Mutating a minibinder against a bacterial 2Fe-2S ferredoxin-type protein

The target was a bacterial 2Fe-2S ferredoxin-type domain-containing protein.

Target sequence: MLVKSEGTNSQIEVIVDGDSHHFELAENGDTILDAAIAIDADVPFACKGGVCCACKAKVMEGSVKMDVNYALDEDEVEEGYILTCQSHPTSDKVVIDFDEI

Starting binder sequence: SDYEEMLIMLRAMLPLIEEARETEKSDIVERLTNLYLRIADMVMSGEVDRKEVEEIFRELFEAAKEMKSKRLRRSMMNLGISMRKILKRMIN

Predicted complex (target, then binder):
């Protein structure tokens, strides 16, 4: 529990290479990608600008909002895929799986 | 614009190649560096040939699949998918 802010913190679980990483994140804080990097989760990324799918992952539980999305089509979003470099949690618990592609 | 998106992705390719110098075989790094330069040439010249695009990305995905680092492999694979999609719209 390295990062905590008062108010609307969400409990985030990130799965990558079969390992689970847990942290707290406020909706108005960092992106899910940056928070995962900050706790040394080995998550993929490249542009961090919403124009490529290098940071793509799937929401398995909970909900997020994306600041921008220039890389995922409507079908992918409907299936639960997100650009983690643009994503912020909008539910109390969020589970993100980078291994589901 | 497609041009601006390609420039952003092309810039994002460089840190991945630089990190690969520390973790991957030198031939993989040489292949990815060559591919970066070929993509950059097409973007900067505006001469985007269909056969060249298909050849470049076939080679990029082959090189990326050989990477030992799972994170770099996934990052490069997905960056390649995104660049290929945009560059195909620029074919002339």
């Amino acid at each position: 529990m390295l990062v905590k802010s008062e108010g609307t913190n969400s409990q985030i679980e990130v799965i990558v290479d079969g390992d689970s990483h847990h942290f707290e994140l406020a909706e108005n804080g960092d992106t899910i990608l940056d928070a995962a990097i900050a706790i040394d989760a080995d998550v993929p990324f490249a542009c961090k600008g919403g124009v490529c799918c290098a940071c793509k992952a799937k929401v398995m539980e909970g909900s997020v909002k994306m600041d921008v999305n220039y890389a995922l089509d409507e079908d992918e979003v409907e299936e639960g895929y997100i650009l983690t470099c643009q994503s912020h949690p909008t539910s109390d618990k969020v589970v993100i799986d980078f291994d589901e592609i | 614009s497609d041009y601006e998106e390609m420039l952003i992705m092309l810039r994002a390719m460089l840190p991945l190649i630089e990190e690969a110098r520390e973790t991957e075989k030198s031939d993989i790094v040489e292949r990815l560096t060559n591919l970066y330069l070929r993509i950059a040439d097409m973007v900067m010249s505006g001469e985007v040939d269909r056969k060249e695009v298909e050849e470049i990305f076939r080679e990029l995905f082959e090189a990326a699949k050989e990477m030992k680092s799972k994170r770099l492999r996934r990052s490069m694979m997905n960056l390649g998918i995104s660049m290929r999609k945009i560059l195909k719209r620029m074919i002339n």

All structures and effects on binding described here were predicted by a computational model, and none was measured in a laboratory.

The first candidate changed glutamate 5 to histidine in helix 1 of the binder, where the glutamate lay against the target's Val51. It scored far above the starting design and became the running best. His5 kept the contact with Val51 and also reached the target's Tyr70. A largely neutral ring probably suited this pair of aliphatic and aromatic side chains better than a charged carboxylate did.

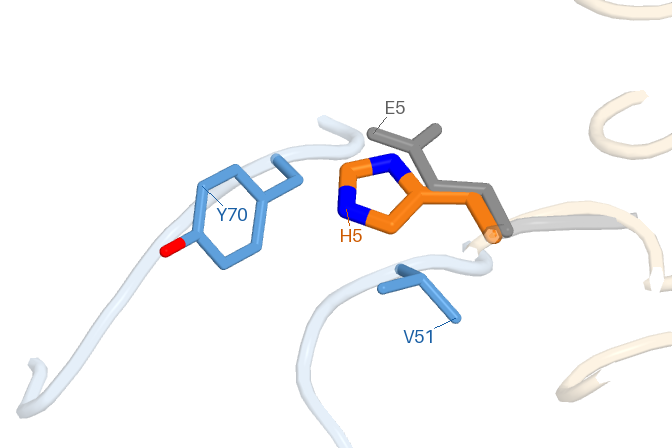
Glutamate 5 to histidine beside target Val51 and Tyr70, with the old side chain in gray, the new one in orange and target residues in blue. These views use one predicted model apiece and draw its polar contacts as dashes; the text follows the consensus of the predictions, so the two can differ.

The second candidate changed arginine 74 to lysine and leucine 79 to aspartate, both in helix 4. Arg74 rested on the target's Pro44 and Phe98, hydrogen-bonded to the Phe98 backbone and formed a salt bridge with Asp99, while Leu79 touched target Ala46 and Cys52. The pair scored far below the running best. Lys74 paired with target Asp17 and Asp99 but lost Phe98, and Asp79 hydrogen-bonded to the backbone of target Cys53 and Ala54. In helix 1, His5 lost its contacts and Met9 left target Val51. The new polar bonds apparently could not offset these losses or the cost of putting a charge in a nonpolar spot, though neither mutation was tested alone.

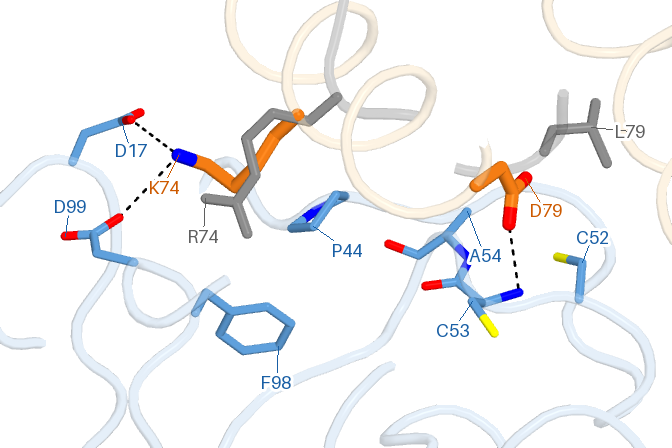
Arginine 74 to lysine and leucine 79 to aspartate, with target Asp17, Pro44, Cys52, Cys53, Ala54, Phe98 and Asp99.

Next came asparagine 78 to serine and lysine 85 to isoleucine, also in helix 4. Asn78 touched the target's Cys53 and Ala54 and hydrogen-bonded to the Cys53 backbone, and Lys85 formed a salt bridge with target Asp73. This candidate scored above the running best, and both mutations were carried forward. Ser78 stayed against the same residues without the hydrogen bond, and Ile85 made no lasting contact. A smaller residue at 78 may have fitted the target loop more easily, but the gain could have come from either mutation.

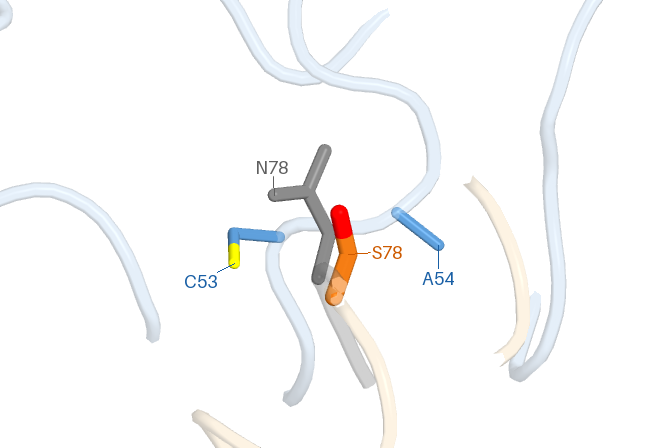
Asparagine 78 to serine, next to target Cys53 and Ala54.

The fourth candidate combined histidine 5 to methionine with arginine 74 to phenylalanine. His5 lay against target Val51 and Tyr70. Arg74, in this running best, touched target Pro44 and Phe98 and hydrogen-bonded to the backbones of Lys56 and Phe98. The combination scored far below the running best. Met5 kept the histidine's partners, whereas Phe74 sat on target Pro44 and Ile101 without the hydrogen bonds. That made position 74 the likelier cause, since a phenyl ring cannot stand in for arginine as a donor to backbone carbonyls.

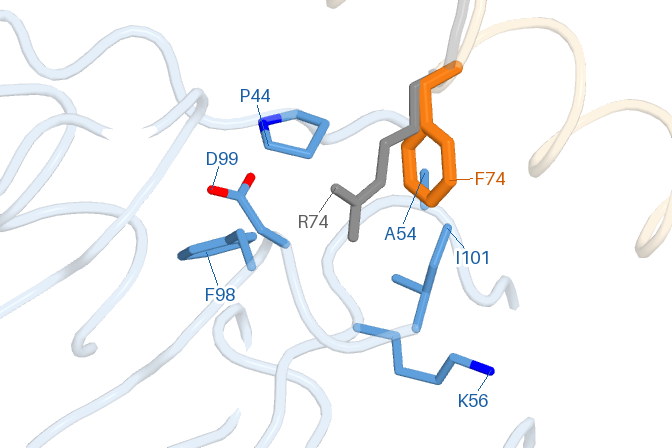
Arginine 74 to phenylalanine, among target Pro44, Ala54, Lys56, Phe98, Asp99 and Ile101.

In the fifth candidate, helix 4 carried lysine 70 to valine and arginine 71 to histidine. Lys70 only grazed the target's Asp17, while Arg71 ran along target Asp42, Val43 and Pro44 and formed a salt bridge with Asp42. The result scored far below the running best. Val70 still grazed Asp17, and His71 hydrogen-bonded to Asp42 but no longer reached Val43 or Pro44. The lost packing may have mattered, although Arg74 gained a salt bridge with target Asp99 and the two mutations could not be judged separately.

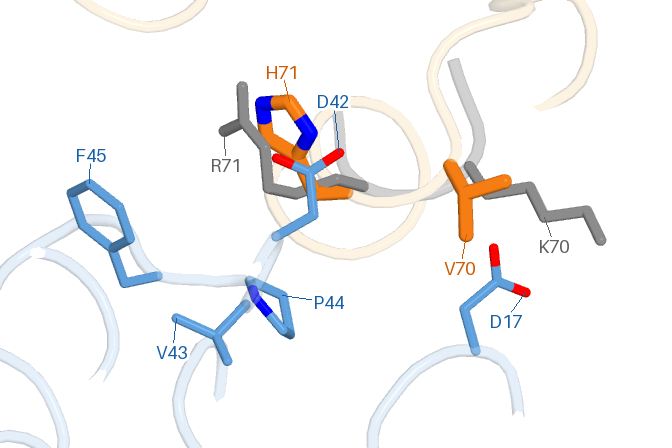
Arginine 71 to histidine and lysine 70 to valine, with target Asp17 and Asp42 through Phe45.

The sixth candidate changed lysine 70 to phenylalanine, arginine 74 to tyrosine and serine 75 to arginine. Lys70 brushed target Asp17, Arg74 engaged target Pro44, Lys56 and Phe98, and Ser75 hydrogen-bonded to the backbone of target Phe45. Together they scored far below the running best. Arg75 preserved the bond to Phe45, but Phe70 found no stable partner and Tyr74 shifted to target Ala54 and Ile101. In helix 1, Met9 lost target Cys52 and Ala12 lost target Ala46. The added bulk may have displaced the binder, compounding the loss of Arg74's hydrogen bonds.

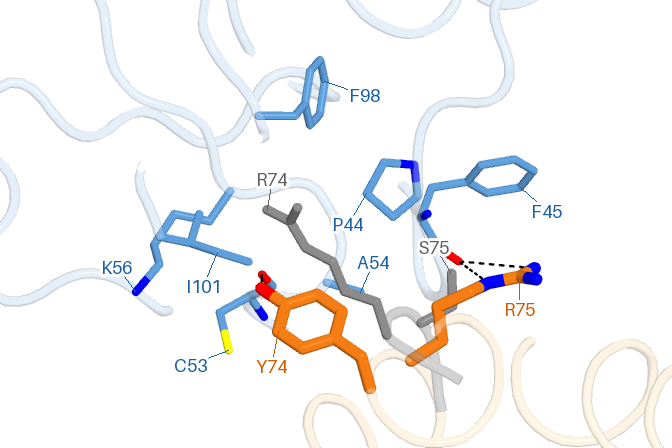
Arginine 74 to tyrosine and serine 75 to arginine, with target residues including Pro44, Phe45, Ala54, Phe98 and Ile101.

The seventh candidate changed lysine 65 to arginine, at a helix 3 position with no persistent target contact. It scored about level with the running best and was not kept. The arginine did not engage the target either, so exchanging one positive side chain for another presumably altered little.

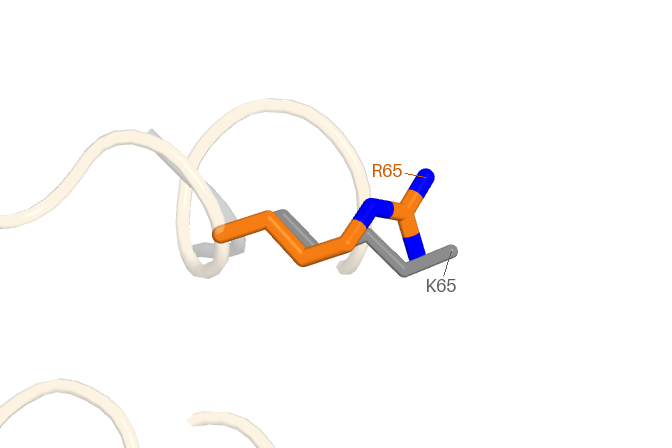
Lysine 65 to arginine, with no target residue near enough to be drawn.

Glutamate 22 to lysine followed, reversing the charge of a helix 1 residue that had no regular partner on the target. The score hardly moved, and the running best stood. Lys22 also stayed clear of the target, which suggested that charge at this position mattered little to predicted binding.

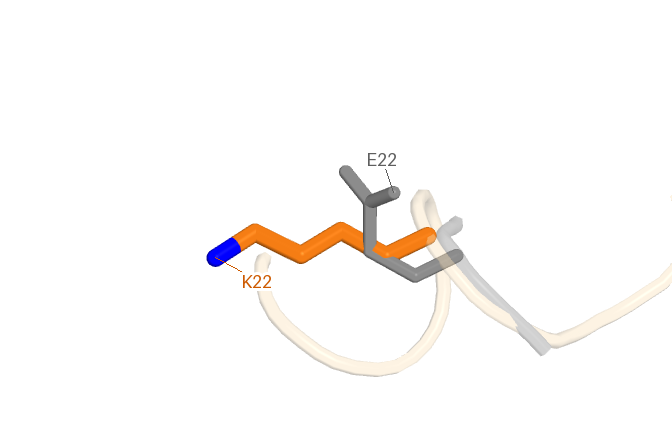
Glutamate 22 to lysine, with no target residue in drawing range.

The ninth candidate changed alanine 12 to isoleucine, leucine 79 to phenylalanine and serine 82 to leucine. Ala12 sat against target Ala46 and Cys47, and Leu79 against Ala46 and Cys52. Ser82, in helix 4, touched target Cys52 and hydrogen-bonded to the Cys53 backbone. This set scored far below the running best. The model could not place the binder reliably, so no new contacts could be read. All three side chains had grown where they faced the target's cysteine-rich loop, making crowding a plausible explanation.

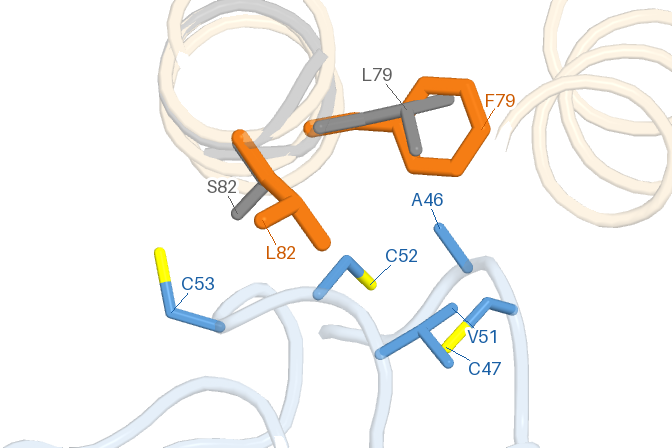
Serine 82 to leucine and leucine 79 to phenylalanine, laid onto the earlier design's pose beside target Ala46, Cys47, Val51, Cys52 and Cys53.

The tenth candidate joined alanine 12 to isoleucine with serine 75 to aspartate and leucine 79 to methionine. Ala12 and Leu79 both touched target Ala46, and Ser75 bonded to the target's Phe45 backbone. It scored far below the running best, and no dependable arrangement of the complex emerged. A branched residue at 12 may have been too large, or a carboxylate at 75 poorly suited to the neighboring backbone, but neither idea could be checked against contacts.

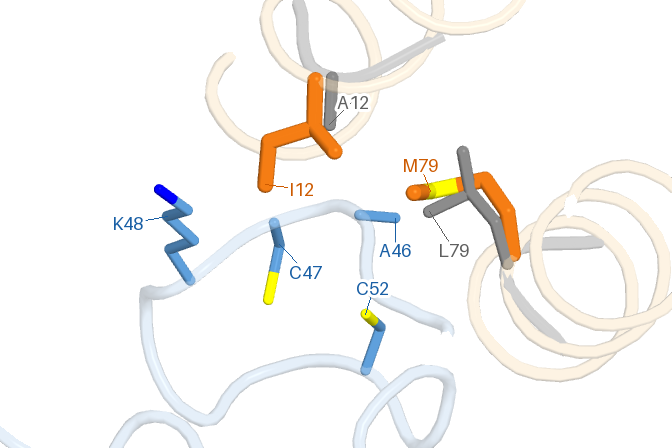
Alanine 12 to isoleucine and leucine 79 to methionine, laid onto the earlier design's pose beside target Ala46, Cys47, Lys48 and Cys52.

Lysine 70 to arginine, arginine 71 to lysine and arginine 74 to phenylalanine made up the eleventh candidate. Lys70 skimmed target Asp17, Arg71 covered target Asp42 through Pro44, and Arg74 bonded to the backbones of target Lys56 and Phe98. The trio scored far below the running best. Arg70 and Lys71 both formed salt bridges with Asp17, but Lys71 left Val43 and Pro44, and binder Ala12 lost target Ala46. Phe74 lay against target Pro44, Ala54 and Ile101. Charge pairing at Asp17 and nonpolar packing at 74 seemed unable to replace what the original arginines had supplied.

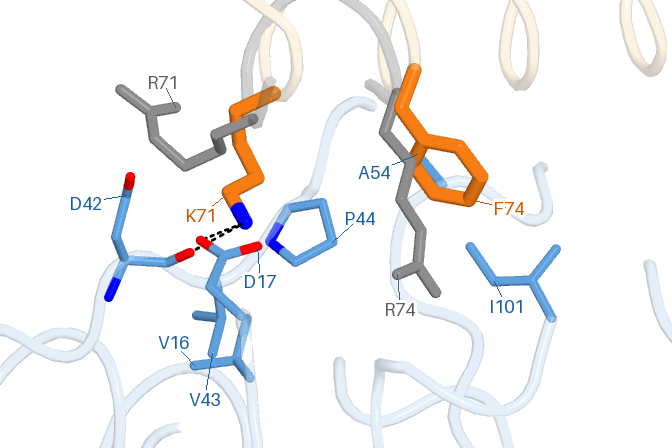
Arginine 71 to lysine and arginine 74 to phenylalanine, with target residues including Asp17, Asp42, Pro44, Ala54 and Ile101.

The twelfth candidate changed histidine 5 to lysine and alanine 12 to glutamate. His5 touched target Val51 and Tyr70, and Ala12 touched target Ala46 and Cys47. Its score fell far below that of the running best, and the binder's position on the target was uncertain. Both mutations put long, charged side chains against largely nonpolar surfaces, where shedding their surrounding water would probably have been costly.

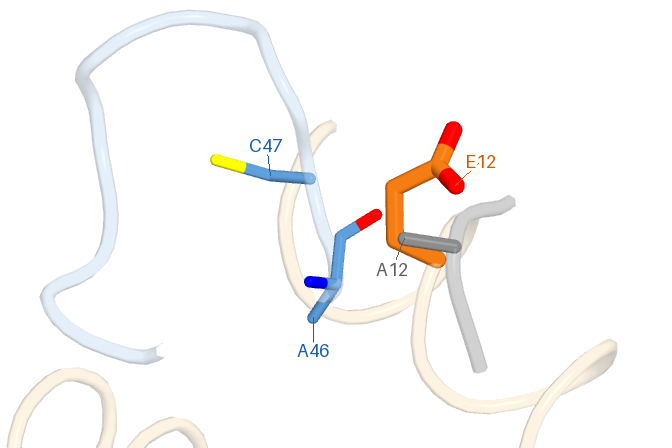
Alanine 12 to glutamate, with target Ala46 and Cys47.

The thirteenth candidate changed serine 78 to glycine, isoleucine 86 to threonine and arginine 89 to alanine along helix 4. Of the three old residues, only Ser78 consistently touched the target, at Cys53 and Ala54. The candidate scored above the running best and replaced it, with all three mutations retained. Gly78 made only glancing contact, and Thr86 and Ala89 made none that lasted. However, binder Ile81 now met target Cys53, and Arg74 regained its salt bridge with target Asp99. Removing the side chain at 78 may have let the helix settle closer, although the other mutations could have contributed.

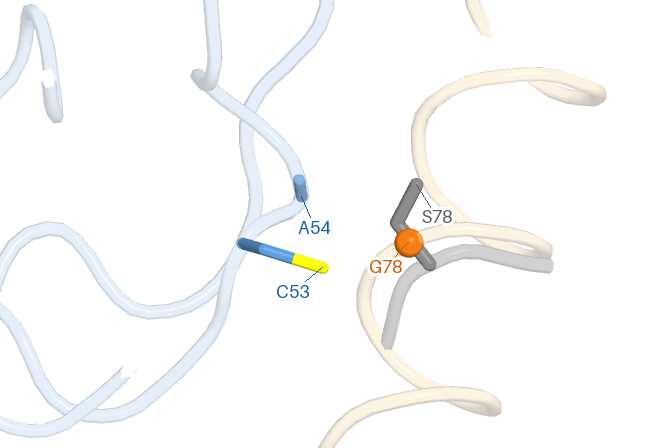
Serine 78 to glycine, opposite target Cys53 and Ala54.

Glycine 78 to tryptophan was then tested alone, at the point where the glycine just brushed target Cys53 and Ala54. It scored below the running best. Trp78 pressed against both residues and reached target Ile101. Arg74 gained contact with Ile101 and a bond to the target's Lys56 backbone, but lost its salt bridge with Asp99, and binder Ile81 parted from Cys53. The large ring thus undid the contacts that had arrived with the previous candidate, supporting the inference that this position favored a small residue.

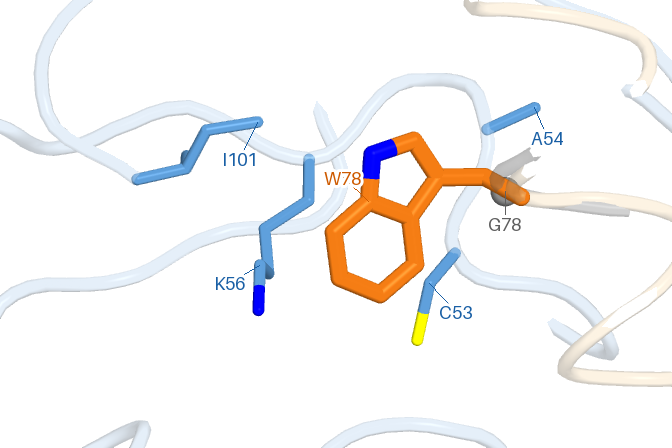
Glycine 78 to tryptophan, with target Cys53, Ala54, Lys56 and Ile101.

The fifteenth candidate changed lysine 70 to glutamate, where the lysine made marginal contact with target Asp17. It scored roughly even with the running best and was set aside. Glu70 approached Asp17 just as lightly. Like charges repel, so the lack of a penalty suggested that these residues were too loosely associated for charge to matter much.

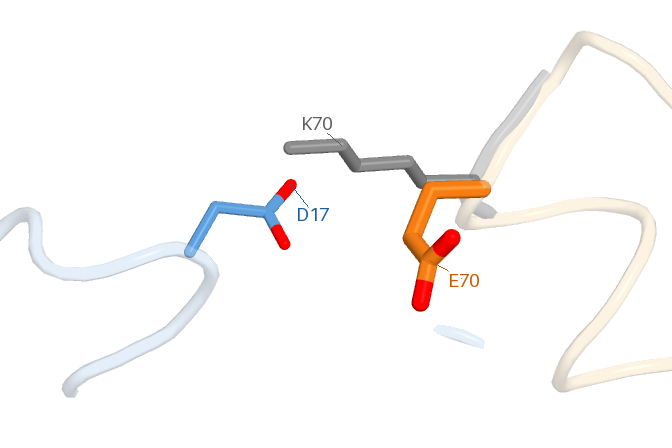
Lysine 70 to glutamate, near target Asp17.

The sixteenth candidate changed arginine 71 to isoleucine. The arginine lay along target Asp42, Val43 and Pro44 and formed a salt bridge with Asp42. The score was essentially unchanged, and the running best kept Arg71. Ile71 touched the same residues without the salt bridge. Packing therefore appeared more important here than charge, consistent with the earlier histidine and lysine variants, which had lost Val43 and Pro44 in low-scoring combinations.

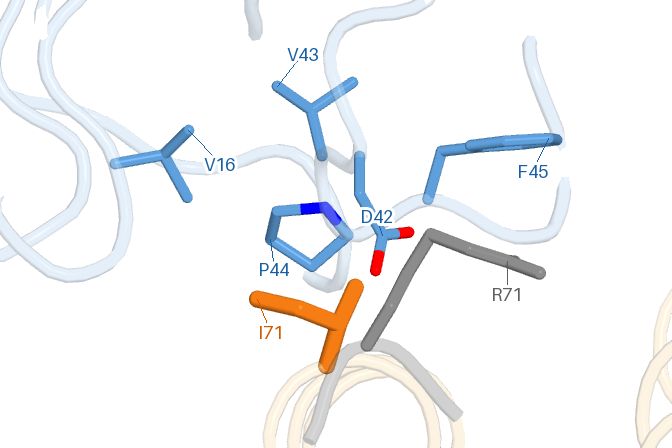
Arginine 71 to isoleucine, with target Val16 and Asp42 through Phe45.

The seventeenth candidate changed alanine 12 to tyrosine, leucine 16 to lysine and arginine 74 to valine. Ala12 touched target Ala46 and Cys47, and its helix 1 neighbor Leu16 grazed target Phe45 and Ala46. Arg74 engaged target Pro44, Phe98 and Asp99. This candidate scored far below the running best. Tyr12 kept the alanine's partners, Lys16 bonded to the Phe45 backbone and touched Ala46, and binder Lys70 paired with Asp99, but Val74 retained only Pro44. The loss of arginine's reach and polar bonds was the most evident explanation, though it was not isolated.

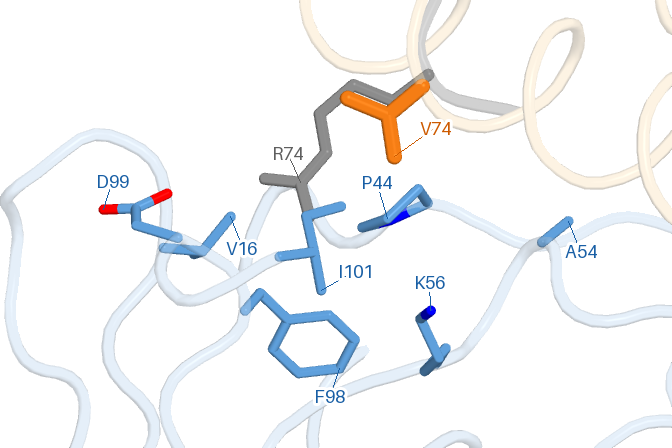
Arginine 74 to valine, with target residues including Pro44, Lys56, Phe98 and Asp99.

The eighteenth candidate paired tyrosine 3 to phenylalanine in helix 1 with isoleucine 91 to valine in the terminal loop. Neither old residue had a stable target contact. It scored on a par with the running best and was not adopted. The replacements also stayed out of the interface, which probably explained their lack of effect.

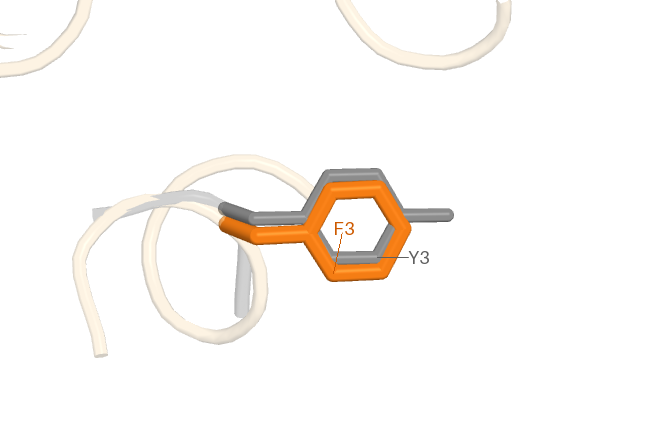
Tyrosine 3 to phenylalanine, with no target residue close enough to appear.

The nineteenth candidate changed methionine 9 to glutamate, arginine 71 to lysine and glycine 78 to serine. Met9 rested on target Val51 and Cys52, Arg71 followed target Asp42 through Pro44, and Gly78 skimmed target Cys53 and Ala54. It scored far below the running best, and the model found no trustworthy placement for it. Serine at 78 had been compatible with an earlier running best, so a charge replacing the nonpolar Met9 was a stronger suspect, with Lys71 possibly adding to the loss.

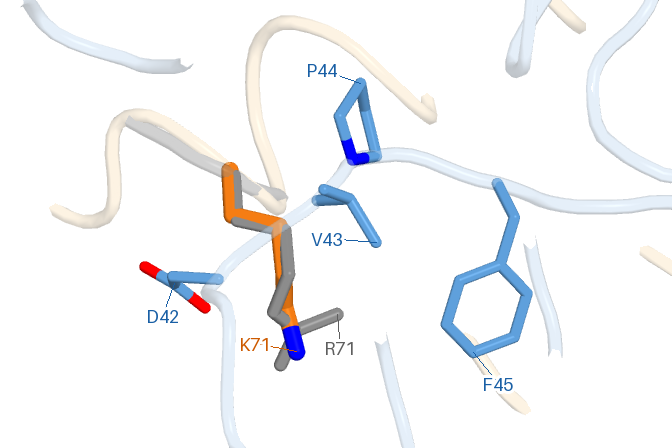
Arginine 71 to lysine, with target Asp42, Val43, Pro44 and Phe45.

The best design overall was the thirteenth candidate, which scored far above the starting design and had a confidently predicted interface. Its net mutations were glutamate 5 to histidine, asparagine 78 to glycine, lysine 85 to isoleucine, isoleucine 86 to threonine and arginine 89 to alanine.

Final binder sequence: SDYEHMLIMLRAMLPLIEEARETEKSDIVERLTNLYLRIADMVMSGEVDRKEVEEIFRELFEAAKEMKSKRLRRSMMGLGISMRITLKAMIN

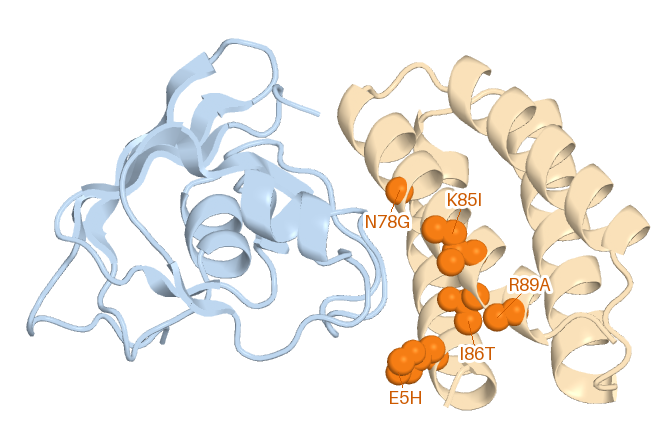
The final complex, with the target in pale blue, the binder in pale orange and the side chains that differ from the start as orange spheres.

The predictions favored a binder that met the target's cysteine-rich loop with closely fitting, mostly uncharged residues. On helix 1, this meant histidine at 5 against target Val51 and Tyr70, nonpolar Ile8 and Met9 against Val51, and a small Ala12 against target Ala46 and Cys47. On helix 4, Leu79 and Ile81 supplied nonpolar packing, Ser75 and Ser82 hydrogen-bonded to the target backbone, and glycine suited position 78 better than tryptophan. Position 71 accepted arginine or isoleucine, both able to cover target Asp42 through Pro44. Position 74 appeared to need arginine, which combined packing with a bond to the target's Phe98 backbone and a salt bridge to Asp99.

The predictions disfavored replacing Arg74, enlarging Ala12, or introducing charge at binder positions 9, 12 and 79, although all of that evidence came from candidates with several mutations. The substitutions at binder positions 3, 22, 65 and 91, and the charge reversal at 70, made little difference. Throughout, new contacts did not improve predicted binding when they came at the expense of the packing along the target loop or the bonds that Arg74 made to target Phe98 and Asp99.